User: Which surface of the target does this minibinder cover? The target is a phosphoribulokinase/uridine kinase domain-containing protein from leotiomyceta, possibly just one domain.

Target: MDGFHHPKEVLAKFENPENAFLRRGAPFTFDAEAFISLVKKLKAAPVTTGGEPEQPIYAPSFDHAVQDPVVNDIAISSRNRVVIVEGNYTLLNQKPWNEITKLCDEKWFVDVPPETVRDRLAARHLAAGIETSYEAAVQRAETNDIPNGEMIRSLLIEPDVTIHNP

Starting binder: GLDKILSPEMKEKMSEEDIKFVYEKAEEIKNTTDADEIGELIVQIMKTKGKYFNLIYPINGSLPLPHDDNVVVIHDGSDSDSYFQ

The two are predicted to dock like this:
Amino acid sequence: MDGFHHPKEVLAKFENPENAFLRRGAPFTFDAEAFISLVKKLKAAPVTTGGEPEQPIYAPSFDHAVQDPVVNDIAISSRNRVVIVEGNYTLLNQKPWNEITKLCDEKWFVDVPPETVRDRLAARHLAAGIETSYEAAVQRAETNDIPNGEMIRSLLIEPDVTIHNP
Amino acid sequence: GLDKILSPEMKEKMSEEDIKFVYEKAEEIKNTTDADEIGELIVQIMKTKGKYFNLIYPINGSLPLPHDDNVVVIHDGSDSDSYFQ
Repeated sequence: MDGFHHPKEVLAKFENPENAFLRRGAPFTFDAEAFISLVKKLKAAPVTTGGEPEQPIYAPSFDHAVQDPVVNDIAISSRNRVVIVEGNYTLLNQKPWNEITKLCDEKWFVDVPPETVRDRLAARHLAAGIETSYEAAVQRAETNDIPNGEMIRSLLIEPDVTIHNP
Repeated sequence: GLDKILSPEMKEKMSEEDIKFVYEKAEEIKNTTDADEIGELIVQIMKTKGKYFNLIYPINGSLPLPHDDNVVVIHDGSDSDSYFQ
């Protein structure tokens, strides 16, 4: 569930739309303000129990065939006591992303060695059909995904819990 | 590290059984490299803490994190290789 991409029609209205489409996946291509707004709603909403009516909060999904979000496609039950806010930018010390940790209770970082990240992402690129050979999938991970990970680490808000996945 | 997985304040409110469970699952994380297994262990830890607390966790990650009863995972959309929730 990753419906916080800016829609293609929004990217097309950016100052440099060609760069926005080329860089889709970078922090500026996501609707961080909408994501923060959702976290604020989830934090403010009471958790309901058995005798209380549910008060769902709605979030967008992402349609991978269309490559665009679908508004209000996900209903988040008010029964959930635990909300995991996952993503590459949830611990990013850069506006507006750095507001997320102020709304949250514990900061978790999953620390994966670069070679493991490369191999894992290459396998996913191949399985998803993004690339058609393992060599091409490795090249994509090395040129695009690894440098983005290095930027994230350089701007990482200090986590409370770090998990090492060797 | 994982030593901070439970604060002293949390341990004051949790049963000894659930404290032990959390530390056992944290130790299992140290001993595995399988991303799916790590994701399942993380959710088990968080679900156990959720018996006592209402919690919002920011996680940097591309790990496959399953939904479970009382646990919802919300992505910022940045993981191009994502597992769907």

Reply: It mainly covers two target strands, V82 to G87 and E106 to V110. The binder's first strand pairs with both, its second runs along the other edge of the former, and its third helix rests against target I84, W108 and I163. All structures and outcomes here are computed predictions, untested by experiment.

User: Rate G to Y at position 50, with I to F at position 74, as a change to binding.

Reply: Harmful, the predictions suggest, so the starting design stays. In the third helix, binder Y50 trades glycine's backbone hydrogen bond to target R81 for packing against R81 and V82. On the second strand, F74 keeps its backbone pairing but leaves target M1 and V83 for F4, F35 and A59. Either ring may be too bulky.

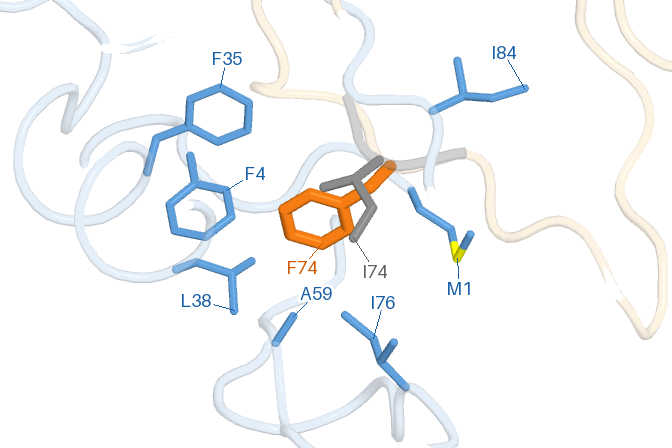
I to F at position 74 near target F4, F35 and L38, with the old side chain gray, the new one orange and target residues blue. Each close-up shows one of several predicted models, with close polar atoms joined by dashes; the text goes by what most predictions agree on, which may be fewer bonds.

User: Where does L to K at position 55, with N to Q at position 60, stand against the starting design?

Reply: Ahead in predicted binding, and both first-strand mutations carry forward. Binder K55 keeps leucine's contacts and adds a salt bridge to target D105. Q60 packs against target L91 and F109 as asparagine does, but gains hydrogen bonds to T90 and the backbone of L91 and L92. Complementary charge, longer polar reach or both may help.

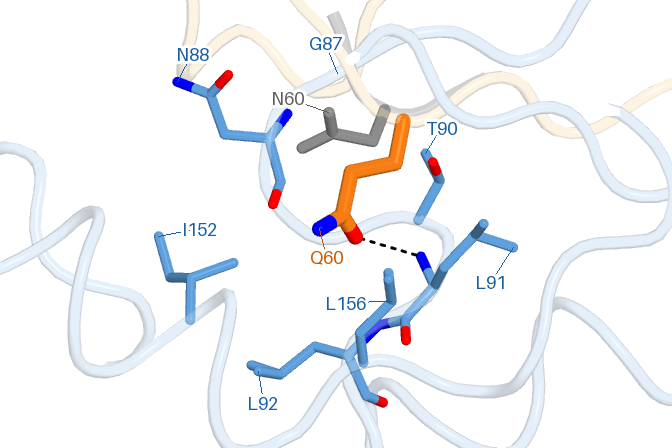
N to Q at position 60, with target N88, T90, L91 and L92.

User: What does M to G at position 46 do to affinity?

Reply: It is predicted to lower it, so methionine stays. Binder M46 reaches from the third helix to target I84 and W108, whereas glycine only grazes V82. That probably leaves a hydrophobic patch uncovered, and glycine may also loosen the helix.

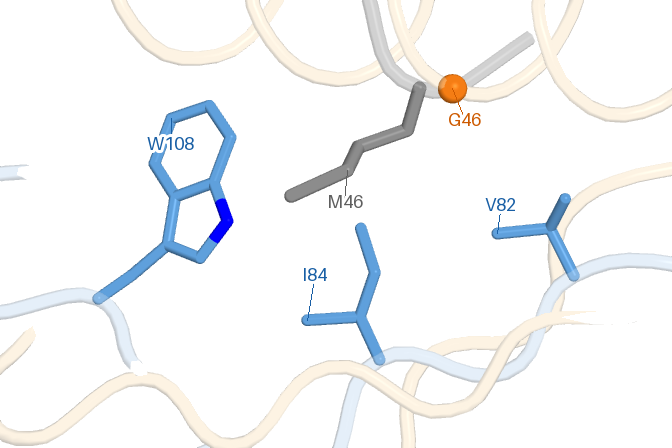
M to G at position 46, with target V82, I84 and W108.

User: How would you rate M to L at position 46, with F to D at position 84?

Reply: Most likely neutral for predicted binding, and neither is kept. Binder L46 still covers target I84 and W108, suggesting that another hydrophobic side chain can serve. In the binder's tail, D84 gives up phenylalanine's packing against target D145 and only brushes Q67 and I130.

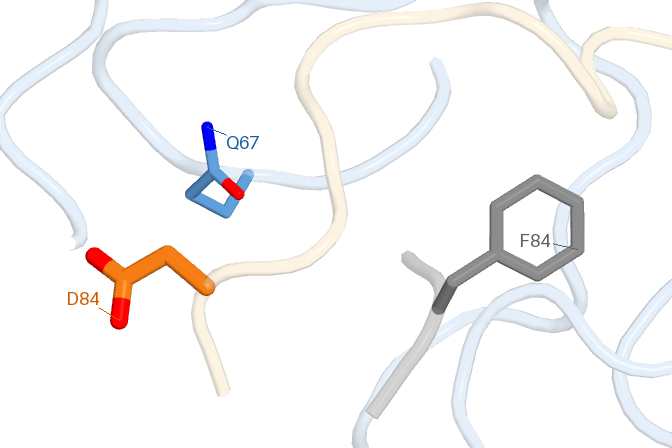
F to D at position 84 near target Q67, with the old binder laid onto the new pose.

User: Where does L to F at position 63 stand relative to the best design so far?

Reply: Behind it in computed binding, so leucine remains. This binder loop residue keeps its contact with target V110 and adds N165. Elsewhere, binder G1 loses its backbone bond with target T162, and binder K55 its salt bridge. The ring may shift the fit, but the local contacts don't explain the decline.

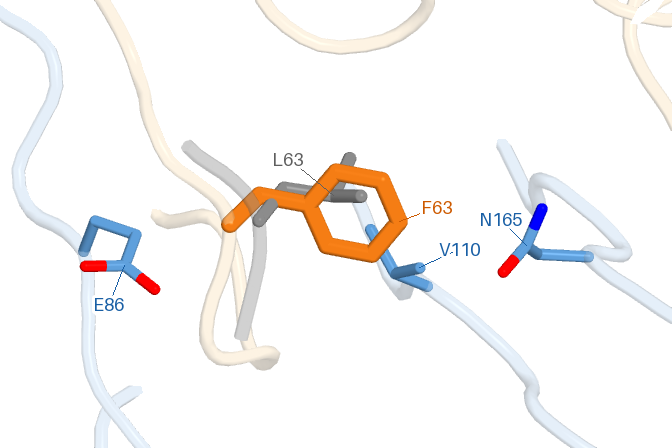
L to F at position 63, with target E86, V110 and N165.

User: What happens to affinity with Q to L at position 60?

Reply: Predicted affinity falls sharply, and glutamine stays. This candidate cannot be placed reliably on the target, so its contacts are unknown. Leucine lacks the amide that bonds to the backbone of target L91 and L92, a plausible reason for the loss.

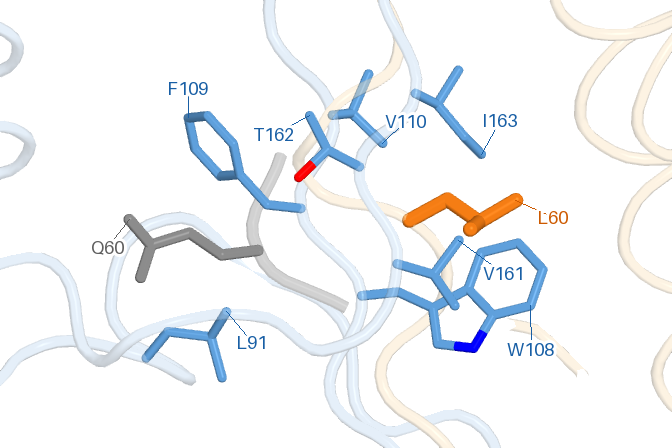
Q to L at position 60, laid onto the earlier design's pose, with target L91, F109 and V110.

User: Rate F to L at position 53 together with P to E at position 58.

Reply: Neutral, by prediction, so neither carries forward. Binder loop residue 53 goes from skimming target R81 and V82 to having no lasting contact. On the first strand, E58 keeps much of proline's packing, hydrogen-bonds to target T101 and pairs with the E106 backbone. Lost hydrogen bonds from binder G50 and N54 to target R81 may offset this.

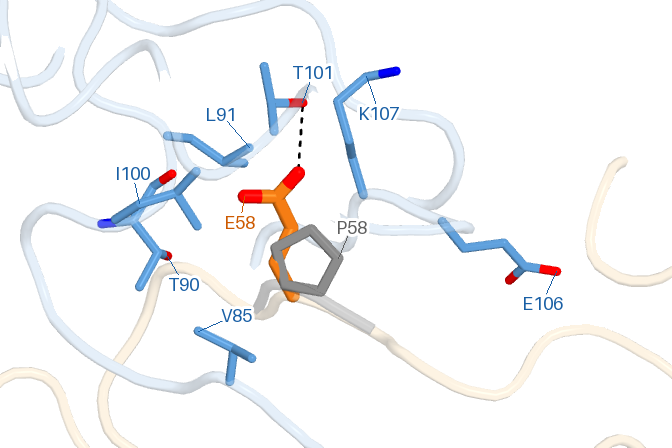
P to E at position 58, with target L91, T101, E106 and K107.

User: Where does L to Q at position 63 place the binder?

Reply: Behind the best design so far in predicted binding, so it is dropped. Binder Q63 still lies against target V110 and adds a backbone hydrogen bond to E86. However, binder G1 and N70 lose backbone bonds with target T162 and R81, respectively, so the cost may be indirect.

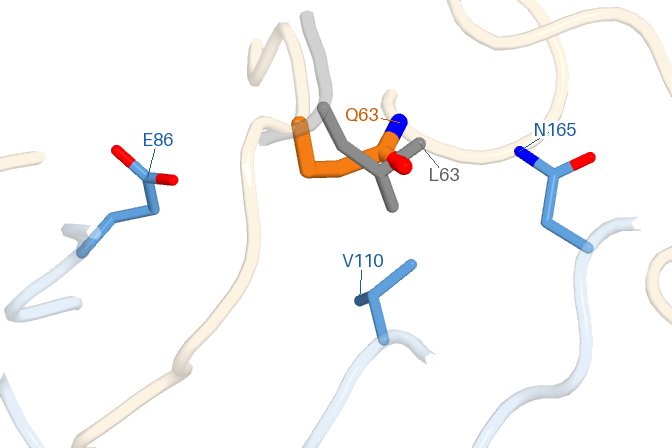
L to Q at position 63, with target E86, V110 and N165.

User: What do D to H at position 69 and Y to T at position 83 do to affinity?

Reply: They lower predicted affinity greatly, and both are discarded. Binder loop residue 69 moves from grazing target N80 to packing against V47. In the tail, T83 loses tyrosine's packing and backbone bond with target G25, and binder K55 also loses its salt bridge. Neither mutation can be blamed alone.

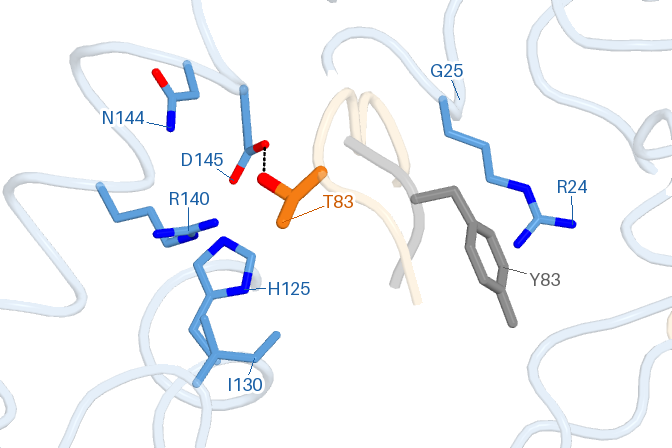
Y to T at position 83, with target R24, G25, H125 and I130.

User: How do you rate P to S at position 58?

Reply: Beneficial in the predictions, making this the best design so far. Binder S58 sheds proline's packing against target L91 and K107, but pairs with the E106 backbone and hydrogen-bonds to the T90 backbone. Binder K55 switches its salt bridge to target E106. Serine supplies the backbone NH that proline lacks, but so does glutamate, so its small size or hydroxyl may also matter.

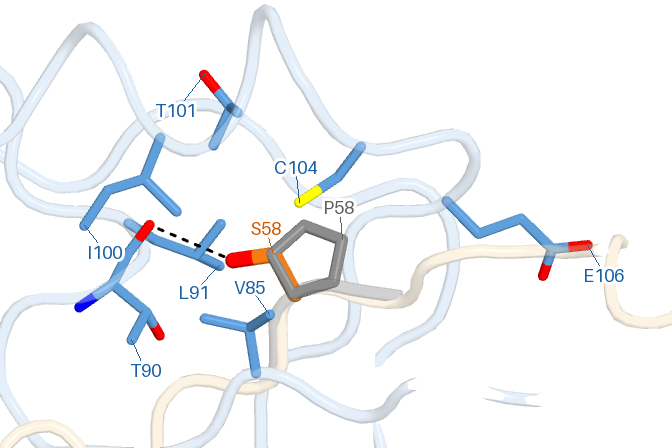
P to S at position 58, with target T90, C104 and E106.

User: Where does a candidate with I to L at position 59 and F to Y at position 84 stand?

Reply: Level with the best design so far in modelled binding, and neither mutation is adopted. On the first strand, L59 reproduces isoleucine's backbone bonds and its packing against target I84, E86 and W108, as suits a similar hydrophobic residue. Either ring at binder position 84 hardly reaches the target.

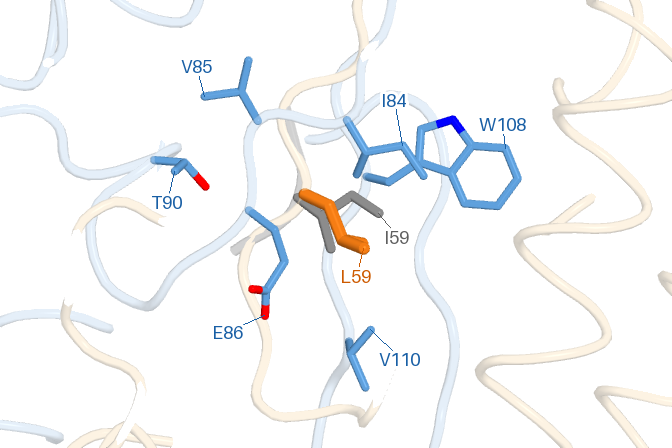
I to L at position 59, with target I84, E86 and W108.

User: How does affinity respond to G to K at position 61 plus D to R at position 76?

Reply: It is expected to drop, so both loop mutations are left behind. Binder K61 exchanges a backbone bond with target G87 for packing against V110. Binder D76 nestles against target F35, G87 and W97 and bonds to the backbone of N88 and Y89, while arginine holds no stable contact. A short carboxylate probably suits that site better, though the mutations aren't separated.

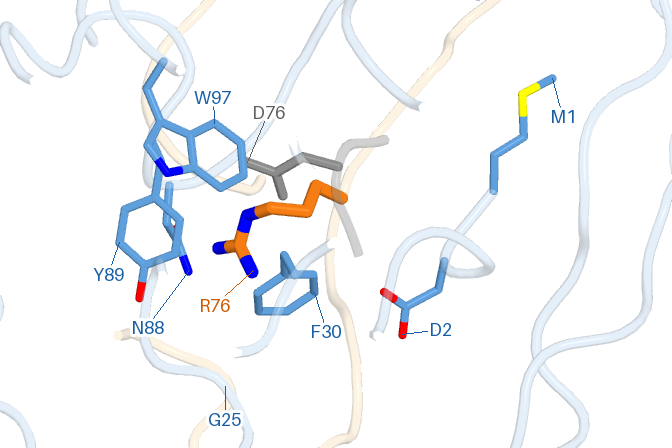
D to R at position 76, with target N88, Y89 and W97.

User: Rate Y to F at position 83.

Reply: Most likely neutral for computed binding, and tyrosine stays. In the best design so far, this tail residue has no persistent target contact, and phenylalanine makes none either, so the hydroxyl appears dispensable.

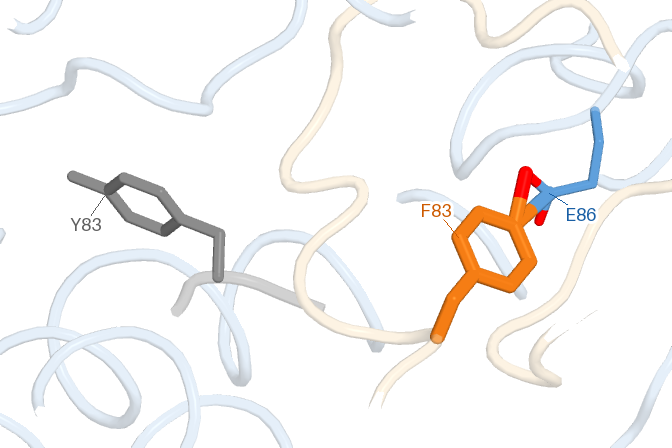
Y to F at position 83, with target E86 and the old binder laid onto the new pose.

User: How does D to S at position 79 compare with the best design so far?

Reply: Level in predicted binding, so aspartate remains. Binder loop residue D79 sits near the like charges of target D2 and E86 and makes a backbone hydrogen bond to R124. Serine bonds to target E86 instead. Easing repulsion looks attractive, but the lost contact may cancel the benefit.

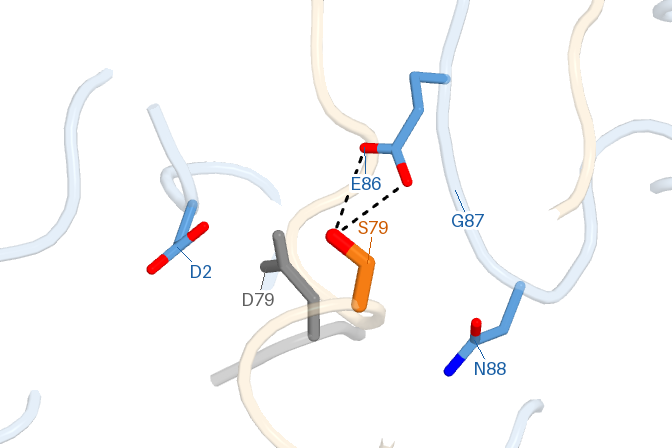
D to S at position 79, with target D2 and E86.

User: What does L to Y at position 63 do to affinity?

Reply: Nothing meaningful; predicted affinity holds steady, and leucine is retained. Both residues touch target V110 and make a backbone bond to E86. Binder G1 again loses its bond with target T162, so that loss alone can't explain the phenylalanine and glutamine results. Those candidates also lack binder S58, which complicates the comparison.

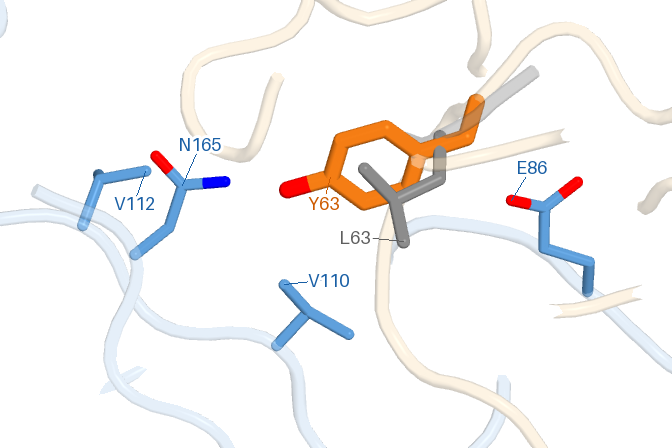
L to Y at position 63, with target E86, V110 and N165.

User: Rate K to G at position 55 combined with N to D at position 70.

Reply: Neutral, as predicted binding goes, and neither is kept. Binder G55 loses the salt bridge to target E106 but preserves backbone pairing with R81 and V83. Binder loop residue D70 swaps pairing with target R81 and V82 for a backbone bond to N80. Binder S58 also loses its bond to target T90, so neither that bond nor the salt bridge seems essential.

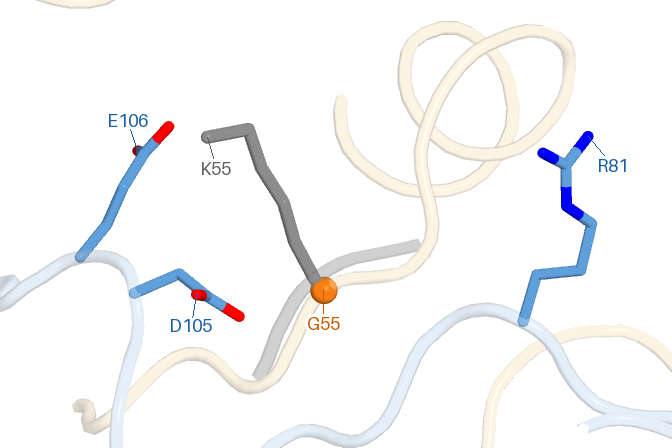
K to G at position 55, with target R81, D105 and E106.

User: Which design comes out best overall?

Reply: The one carrying L to K at position 55, P to S at position 58 and N to Q at position 60. Its predicted binding is far better than the starting design's, and its interface is modelled with confidence.

Final binder: GLDKILSPEMKEKMSEEDIKFVYEKAEEIKNTTDADEIGELIVQIMKTKGKYFNKIYSIQGSLPLPHDDNVVVIHDGSDSDSYFQ

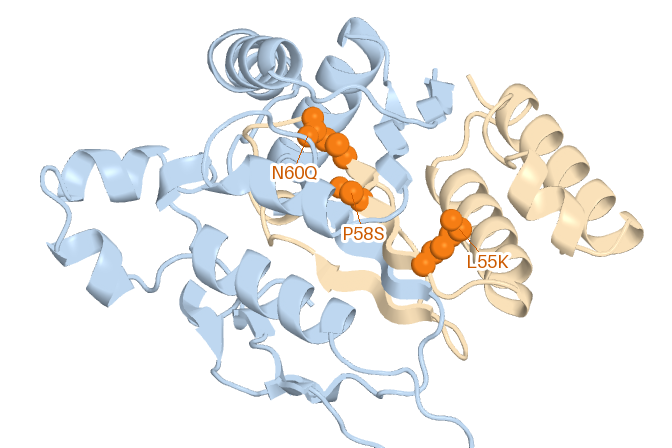
The whole final complex, with the target pale blue, the binder pale orange and side chains that differ from the start as orange spheres.

User: What does this target want from a binder?

Reply: The predictions favor backbone pairing through binder positions 55 to 60 and 70 to 76, with a small polar serine at 58 and a glutamine at 60 that reaches the target's backbone. They favor hydrophobic side chains over target I84 and W108: methionine or leucine at binder position 46, and isoleucine or leucine at 59. Leucine or tyrosine serves at 63, while charge at 55 and 79 seems optional.

They disfavor leucine at binder position 60 strongly, and also glycine at 46 and phenylalanine or glutamine at 63. Other warnings apply only to pairs: tyrosine at 50 with phenylalanine at 74, lysine at 61 with arginine at 76, and especially histidine at 69 with threonine at 83.